Q: What is the target, and how does the starting design sit on it?

The target, flagellar FliJ protein from Planctomycetota: MKRFVWRLQRVLDVKTKQEQIKRIELFRLTETLAGKRSELRMRQRTMQDMLERIAQDASPRRLMAQEFFLRQAATNDEQMRRLRDQIAELGRRQKQMTAELLTLRRFKEGLERLRTQARERFIYEQEKLEQKDMDERATMTFARAESAKEHETVSEARDIGRKGFDRECCQ

The starting design, a 64-residue minibinder: SRLAALLAFFRDKLLRVIRRARRAKDDDPDAYPAIVREADIYWRIYFYLYREYVDEEADDDDDD

Backbone model:
């Protein structure tokens, strides 16, 4: 019994591994991007909450809160700007990695289709060889039994619609 | 940017006016209410500009 051996299997294995690695890298990038966006939103909310508290405070103590906000705003605005730049850069890299992953996937799928075609051809050739062996055994059995009449009906008996040849044994 | 420069200008102006108000509370009580009113005017301008700045930065991010 011969097993199926495909010449491009190593190429498929390499591309499968490359796809897996790229998928992990894209997942990590997506997590980092989500974290950066969450931090940006939190910084925006913090500043907005301070402004709302100041707006509701009619007392002279609001001057201290206003001064605190003004000092925090300069630093926070710089940090938010840096986050926006990082988000934009990571977003471009995410788009690029997604395109690369799709290219790898399409290439891998093409190889898998070729492998399926090669496997189907291999199975057909094995079935053909098994039919030849069965015909040779039937000829030898017929010659030994000395009854040519009963065994010469080979094509009638196993056509095909009948004869129960186990094409399944070609697995 | 121009909006960021305006924010920086009014931030510095506000910090000076608030400092003046704190000194006047003890040193010149009659002037204190007017200085607080001046700070409120500059705060209203700064608050408007700050919201425009935040909205403008968000729109630039969305366009990219």
């Amino acid at each position: 019994m011969k097993r199926f051996v495909w010449r491009l299997q190593r190429v498929l294995d390499v591309k499968t591994k490359q796809e897996q690695i790229k998928r992990i890298e894209l997942f990590r990038l997506t997590e980092t991007l989500a974290g950066k966006r969450s931090e940006l939103r939190m910084r925006q909310r913090t500043m907005q909450d301070m402004l709302e508290r100041i707006a509701q405070d009619a007392s002279p103590r609001r001057l201290m809160a206003q001064e605190f906000f003004l000092r925090q705003a300069a630093t926070n605005d710089e940090q938010m700007r840096r986050l926006r730049d990082q988000i934009a850069e990571l977003g471009r890299r995410q788009k690029q990695m997604t395109a690369e992953l799709l290219t790898l996937r399409r290439f891998k799928e093409g190889l898998e289709r070729l492998r399926t075609q090669a496997r189907e051809r291999f199975i057909y050739e094995q079935e053909k060889l098994e039919q030849k062996d069965m015909d040779e055994r039937a000829t030898m059995t017929f010659a030994r039994a000395e009854s040519a009449k009963e065994h010469e009906t080979v094509s009638e008996a196993r056509d095909i619609g009948r004869k129960g040849f186990d094409r399944e044994c070609c697995q | 940017s121009r909006l960021a420069a305006l924010l920086a200008f009014f931030r510095d102006k506000l910090l000076r006016v608030i400092r003046r108000a704190r000194r006047a509370k003890d040193d010149d009580p009659d002037a204190y209410p007017a200085i607080v009113r001046e700070a409120d005017i500059y705060w209203r301008i700064y608050f408007y500009l700050y919201r425009e700045y935040v909205d403008e930065e968000a729109d630039d991010d969305d366009d990219d």

A: All structures and outcomes here are model predictions, not experimental findings. The binder lays two helices against a helical surface. On the first, Arg11, Leu14 and Leu15 gather around the target's Leu70, while Arg22 forms a salt bridge with the target's Glu67. On the second, Trp43, Tyr46, Phe47 and Tyr50 cover a hydrophobic patch that includes the target's Leu51, Phe69 and Leu70. The binder's Asp40 and Asp61 pair with the target's Arg62 and Arg84, respectively.

This design is the first template. Each variant edits the binder and is compared with the current template, replacing it only if it does better.

Q: What does Arg11Tyr/Asp40His/Trp43Phe do?

A: Computed binding goes down sharply, and the model cannot place the binder reliably. In the template, Arg11 hydrogen-bonds to the backbone of the target's Leu70, and Trp43 spans the hydrophobic patch. Losing that arginine or shrinking that ring could matter, but the edits cannot be separated.

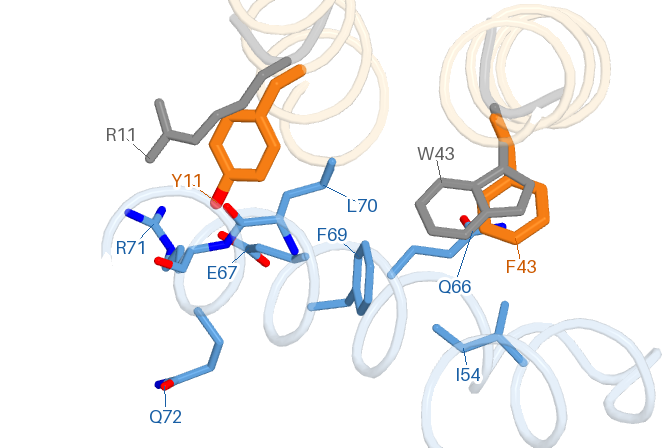
Trp43Phe and Arg11Tyr laid onto the template's pose, with old side chains gray, new ones orange and target residues, including Phe69 and Leu70, blue. The close-ups each come from a single predicted structure, whose polar contacts are dashed; the discussion ignores those that don't recur across predictions.

Q: And Ile18Ser/Asp40Glu/Tyr50Ser/Tyr53Met?

A: There is a steep drop in computed binding, with no dependable pose. The template's Tyr50 rests on the target's Leu51 and Phe69 and hydrogen-bonds to its Asp77. Serine keeps a hydroxyl but lacks the ring and the reach, which may contribute.

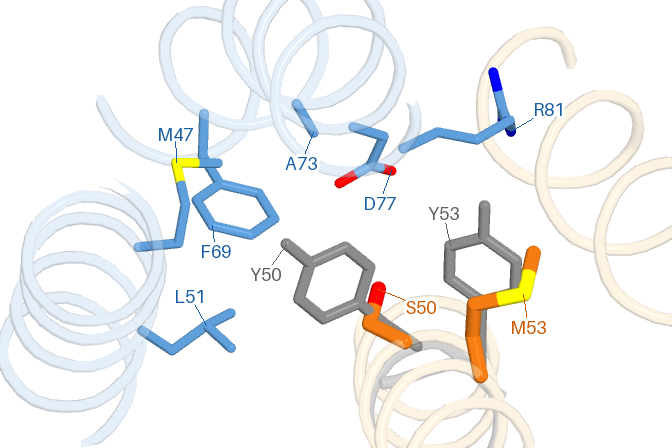
Tyr50Ser and Tyr53Met laid onto the template's pose, near the target's Leu51, Phe69 and Asp77.

Q: How does Asp40His/Tyr46Phe/Arg51Lys/Val54Leu fare?

A: Computed binding goes up, and this becomes the template. On the second helix, Val54 had no lasting contact, whereas the longer leucine reaches the target's Met47 and Gln48. The binder's Tyr50 also gains packing against the target's Met47, Ala73 and Asp77. Phe46 keeps the tyrosine's contacts, Lys51 only grazes the target, and His40 gives up the salt bridge to the target's Arg62. Broader packing plausibly outweighs that loss, though no edit is isolated.

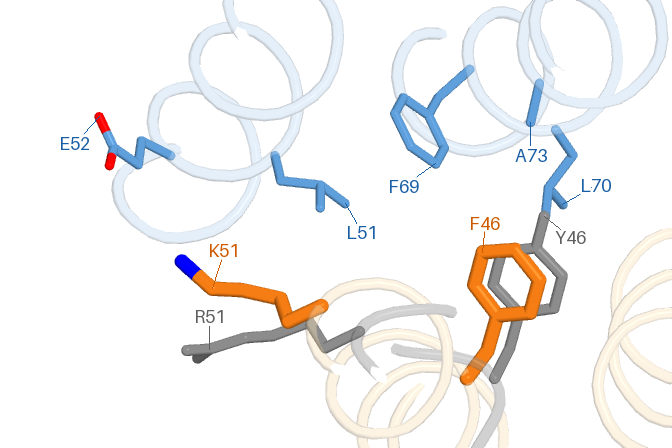
Tyr46Phe and Arg51Lys beside the target's Leu51, Phe69 and Leu70.

Q: What about Arg11Ile/Arg22Lys/Tyr50Arg/Glu57Ile?

A: Computed binding goes down. Arg50 forms a salt bridge with the target's Asp77 but loses tyrosine's packing on its Met47, Leu51 and Ala73, so charge seems a poor substitute for the ring. Ile11 and Ile57 lose salt bridges to the target's Asp77 and Arg84, while Lys22 preserves the one to its Glu67.

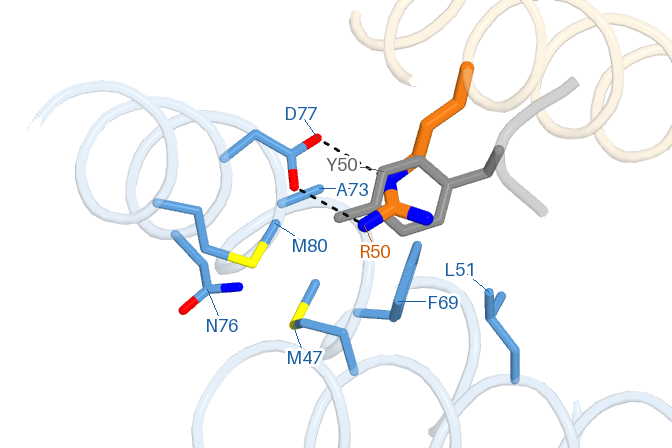
Tyr50Arg among the target's Met47, Leu51, Phe69 and Asp77.

Q: What comes of Phe46Leu/Tyr53Leu/Glu57Asp/Ala58Val?

A: Computed binding holds about level, so the template stays. Both leucines make only faint contact where the rings packed, and Val58 makes no stable contact. Asp57 keeps the salt bridge to the target's Arg84 and adds a hydrogen bond to its Gln44, perhaps compensating.

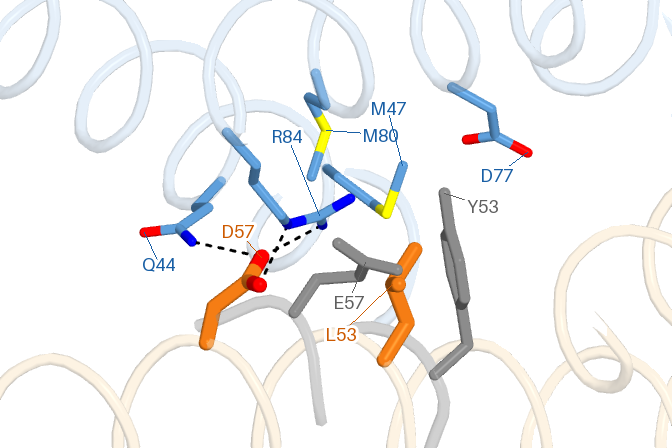
Glu57Asp and Tyr53Leu near the target's Gln44, Asp77 and Arg84.

Q: And Arg11Phe/Leu15Phe/Leu54Arg/Ala58Gln?

A: Computed binding falls a long way, leaving no trustworthy pose to inspect. The variant puts bulky rings where the binder meets the target's Leu70, and a charge where leucine lay against the target's Met47. Either could disturb the fit.

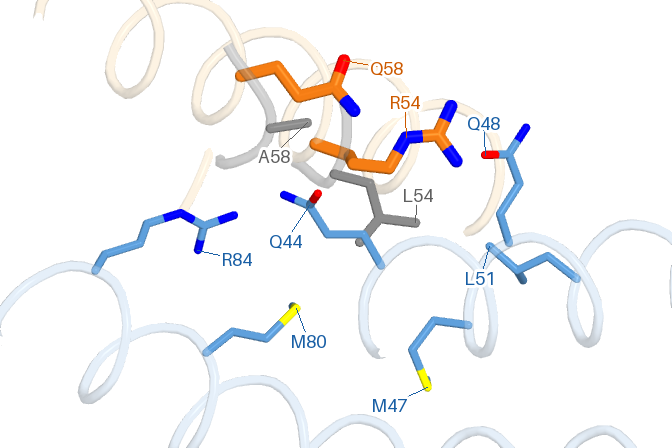
Leu54Arg and Ala58Gln with the target's Gln44, Met47 and Gln48.

Q: What happens with Arg22Ala/Leu54Ile/Asp55Ala/Glu57Asp?

A: Computed binding goes down. Ala22 cannot form the salt bridge to the target's Glu67, and Ile54, branched nearer the backbone than leucine, trades the target's Met47 for its Gln44. These seem likelier causes than Ala55, which loses only a glancing contact, or Asp57, which still pairs with the target's Arg84.

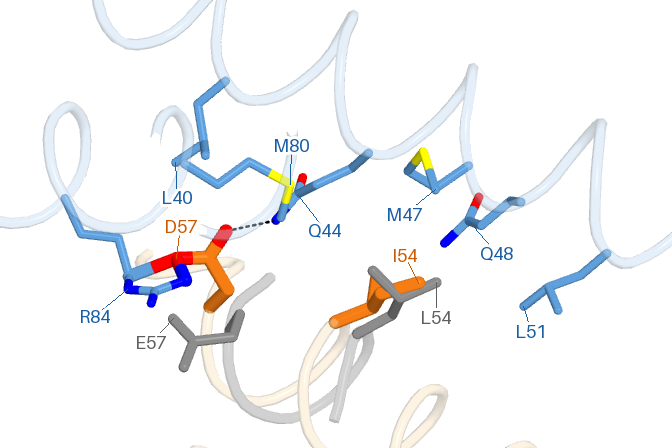
Leu54Ile and Glu57Asp near the target's Gln44, Met47 and Arg84.

Q: How about Arg22Lys/Lys51Arg/Asp64Gln?

A: Computed binding is essentially unchanged, and the edits are not kept. Lys22 maintains the salt bridge to the target's Glu67 and adds packing on its Met64, suggesting that either positive side chain serves. Binder position 51 still only brushes the target, and position 64, in the tail, stays free.

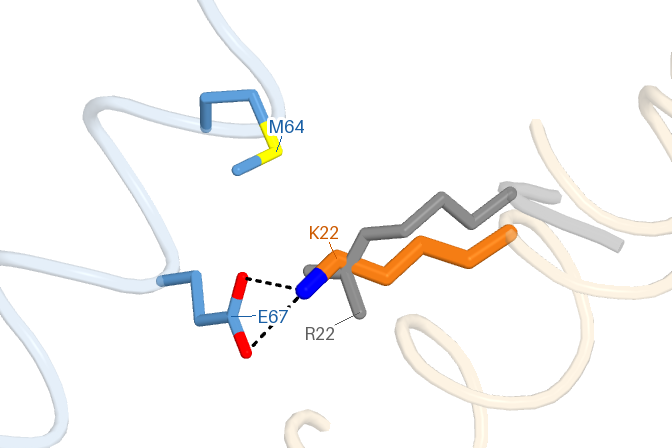
Arg22Lys beside the target's Met64 and Glu67.

Q: What does Arg11Ala/Arg22Val/Phe46Leu/Tyr50His do?

A: It sends computed binding far down, and the pose becomes uncertain. The variant removes arginines that paired with the target's Asp77 and Glu67, and puts a smaller, more polar ring at binder position 50. The losses may compound.

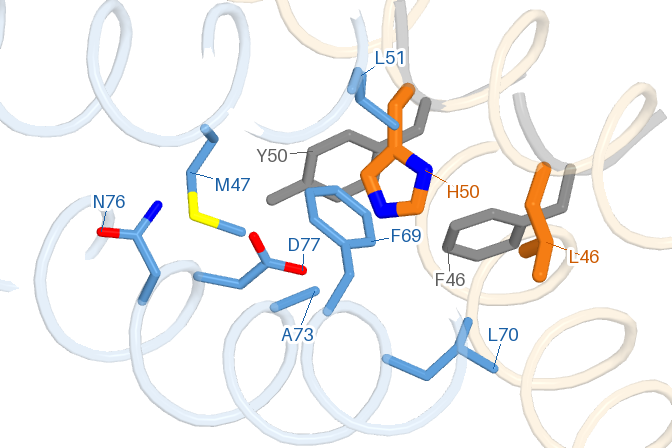
Tyr50His and Phe46Leu laid onto the template's pose, near the target's Phe69, Leu70 and Asp77.

Q: And Leu14Phe/Phe47Ile/Leu54Ala/Glu57Gln?

A: Down goes computed binding. Ala54 is too short to reach the target's Met47 and Gln48, a plausible cause. Phe14 adds contact with the target's Gln66, but the binder's Arg11 and Leu15 stop packing on the target's Leu70. Ile47 still meets the target's Leu51, and Gln57 hydrogen-bonds to the target's Arg84 while the binder's Asp61 takes over the salt bridge.

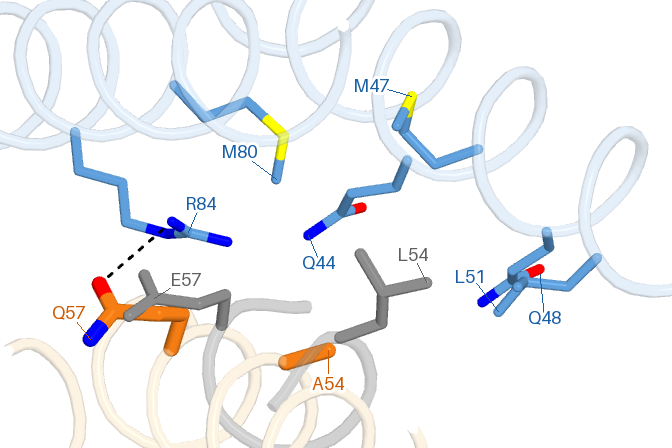
Glu57Gln and Leu54Ala with the target's Met47, Gln48 and Arg84.

Q: What is the result of Phe47Ala/Glu57Val/Asp60Glu?

A: Computed binding rises, making this the new template. Val57 gives up the salt bridge to the target's Arg84 but packs against its Leu40, Gln44 and Arg84. One helical turn along, Glu60 supplies that bridge, which the shorter aspartate did not make. The pair appears to add packing while preserving the charge pairing. Ala47 nearly lets go of the target's Leu51, so that ring seems dispensable.

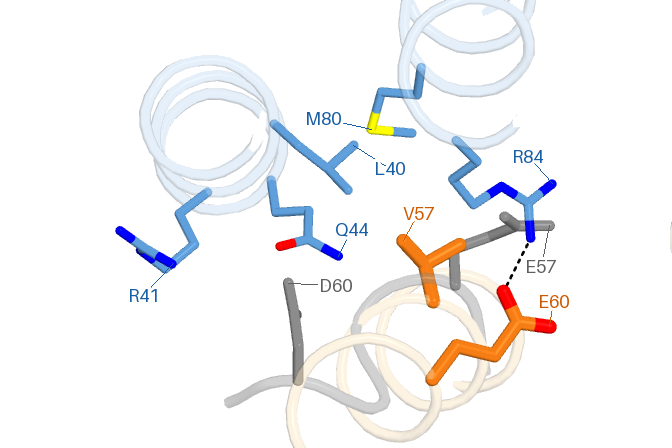
Glu57Val and Asp60Glu near the target's Leu40, Gln44 and Arg84.

Q: What about Pro33Glu/Glu52Lys/Val57Leu?

A: Computed binding hardly moves, and the template stands. Binder positions 33 and 52 have no lasting contact before or after. Leu57 exchanges the target's Leu40 and Gln44 for its Met80 while staying on its Arg84, apparently an even trade.

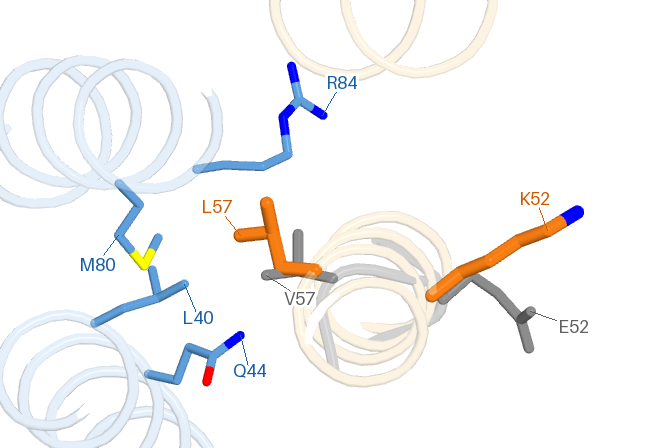
Val57Leu and Glu52Lys, with the target's Leu40, Gln44, Met80 and Arg84.

Q: How does Asp61Ile fare?

A: Computed binding goes up, and the edit is carried forward. Near the end of the second helix, aspartate only skimmed the target's Leu40 and Arg41. Isoleucine packs on both, probably because it suits leucine and the hydrocarbon stem of arginine. Neighbors gain too: the binder's Leu54 makes a backbone hydrogen bond to the target's Gln44, Val57 reaches the target's Met80, and Asp64 packs on the target's Arg37. Here the gain belongs to a single edit.

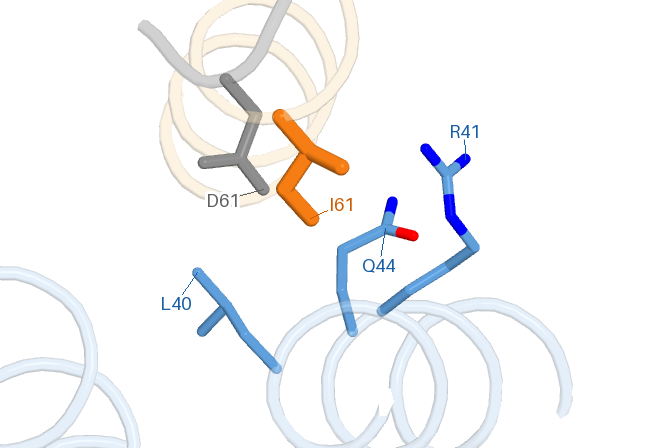
Asp61Ile beside the target's Leu40, Arg41 and Gln44.

Q: And Leu14Met/Leu15Asn/Glu60Gln/Asp64Asn?

A: Computed binding stays much the same, so the template is retained. Gln60 and Asn64 replace salt bridges to the target's Arg84 and Arg37 with hydrogen bonds, which seem to suffice. Met14 still packs on the target's Leu70, but Asn15 and the binder's Arg11 loosen their hold there. The contacts don't explain why this costs so little.

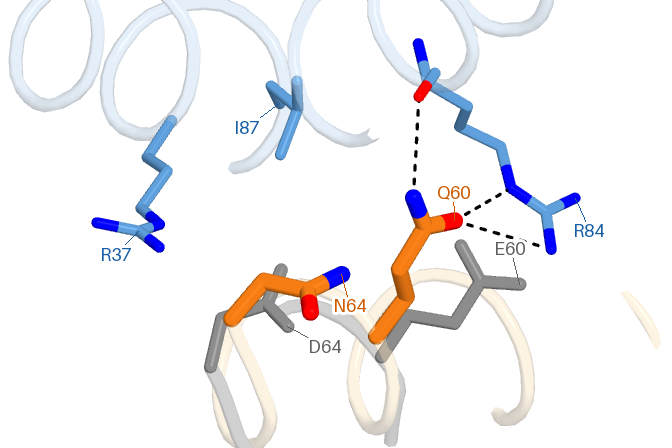
Asp64Asn and Glu60Gln near the target's Arg37, Arg84 and Ile87.

Q: What comes of Arg22Lys/Tyr32Phe/Phe46Ala?

A: Computed binding declines. Ala46 loses the ring's contact with the target's Phe69 and Leu70, and the binder's Tyr50 stops packing on the target's Met47 and Asp77. Lys22 keeps its salt bridge and Phe32 loses only a faint contact, making position 46 the likeliest cause. Leucine was tolerated there in one variant, so alanine may simply be too small.

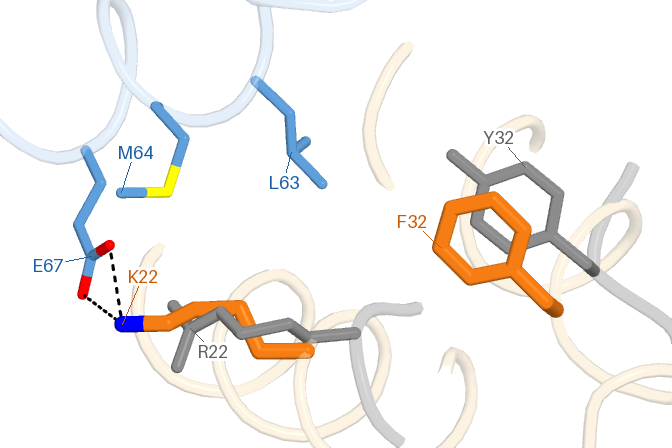
Arg22Lys and Tyr32Phe with the target's Leu63, Met64 and Glu67.

Q: What does Ala39Pro/Leu54Ile/Glu56Asp/Glu60Leu do?

A: Computed binding goes down by a wide margin. Leu60 and Asp56 lose touch with the target's Arg84, and Ile54 leaves the target's Met47 and Gln48 while gaining its Met80. Pro39 packs on the target's Leu63, but proline lacks the backbone hydrogen a helix relies on and may distort the binder.

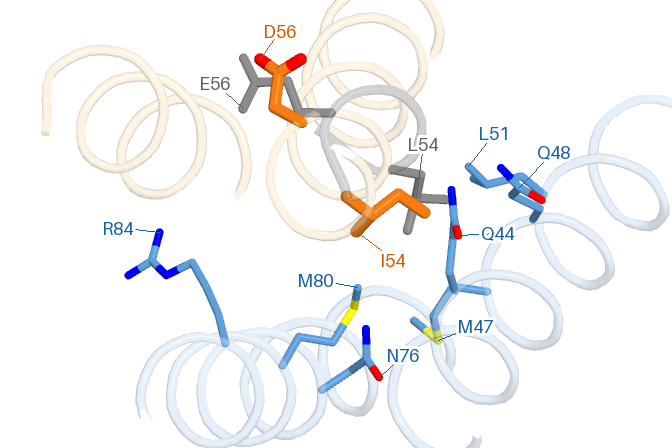
Leu54Ile and Glu56Asp near the target's Met47, Gln48, Met80 and Arg84.

Q: Which design is best overall?

A: The template carrying Asp40His/Tyr46Phe/Phe47Ala/Arg51Lys/Val54Leu/Glu57Val/Asp60Glu/Asp61Ile. Its computed binding is far above the start's, and its interface is predicted with confidence.

Its sequence: SRLAALLAFFRDKLLRVIRRARRAKDDDPDAYPAIVREAHIYWRIFAYLYKEYLDEVADEIDDD

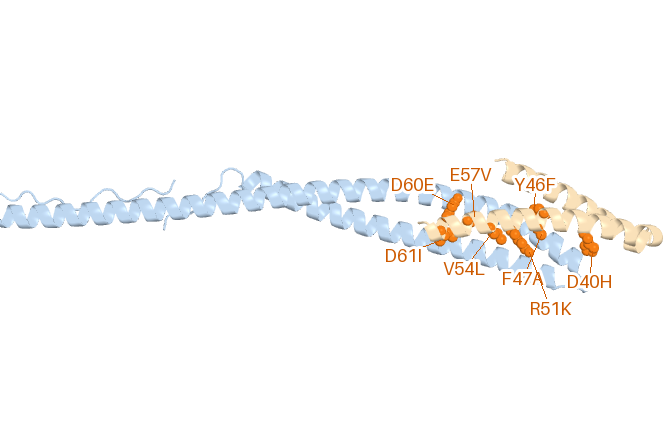
The whole final complex, with the target pale blue, the binder pale orange and side chains that differ from the start as orange spheres.

Q: What does this target want from a binder?

A: The predictions favor continuous packing along the binder's second helix. Trp43 and Phe46 cover the area around the target's Phe69 and Leu70, while Tyr50 combines hydrophobic contact with a hydrogen bond to the target's Asp77. Beyond them, the favored side chains are aliphatic: leucine at 54 against the target's Met47 and Gln48, valine or leucine at 57, and isoleucine at 61 against the target's Leu40 and Arg41.

Around this core, the predictions favor arginine at binder position 11 beside the target's Leu70, a positive charge at 22 for its Glu67, and glutamate or glutamine at 60 for its Arg84.

They argue against replacing the binder's Arg11, Trp43, Tyr50 or Leu54, cutting position 46 back to alanine, or putting proline mid-helix. Each warning comes from combined edits, and only Asp61Ile has an effect of its own established in the predictions.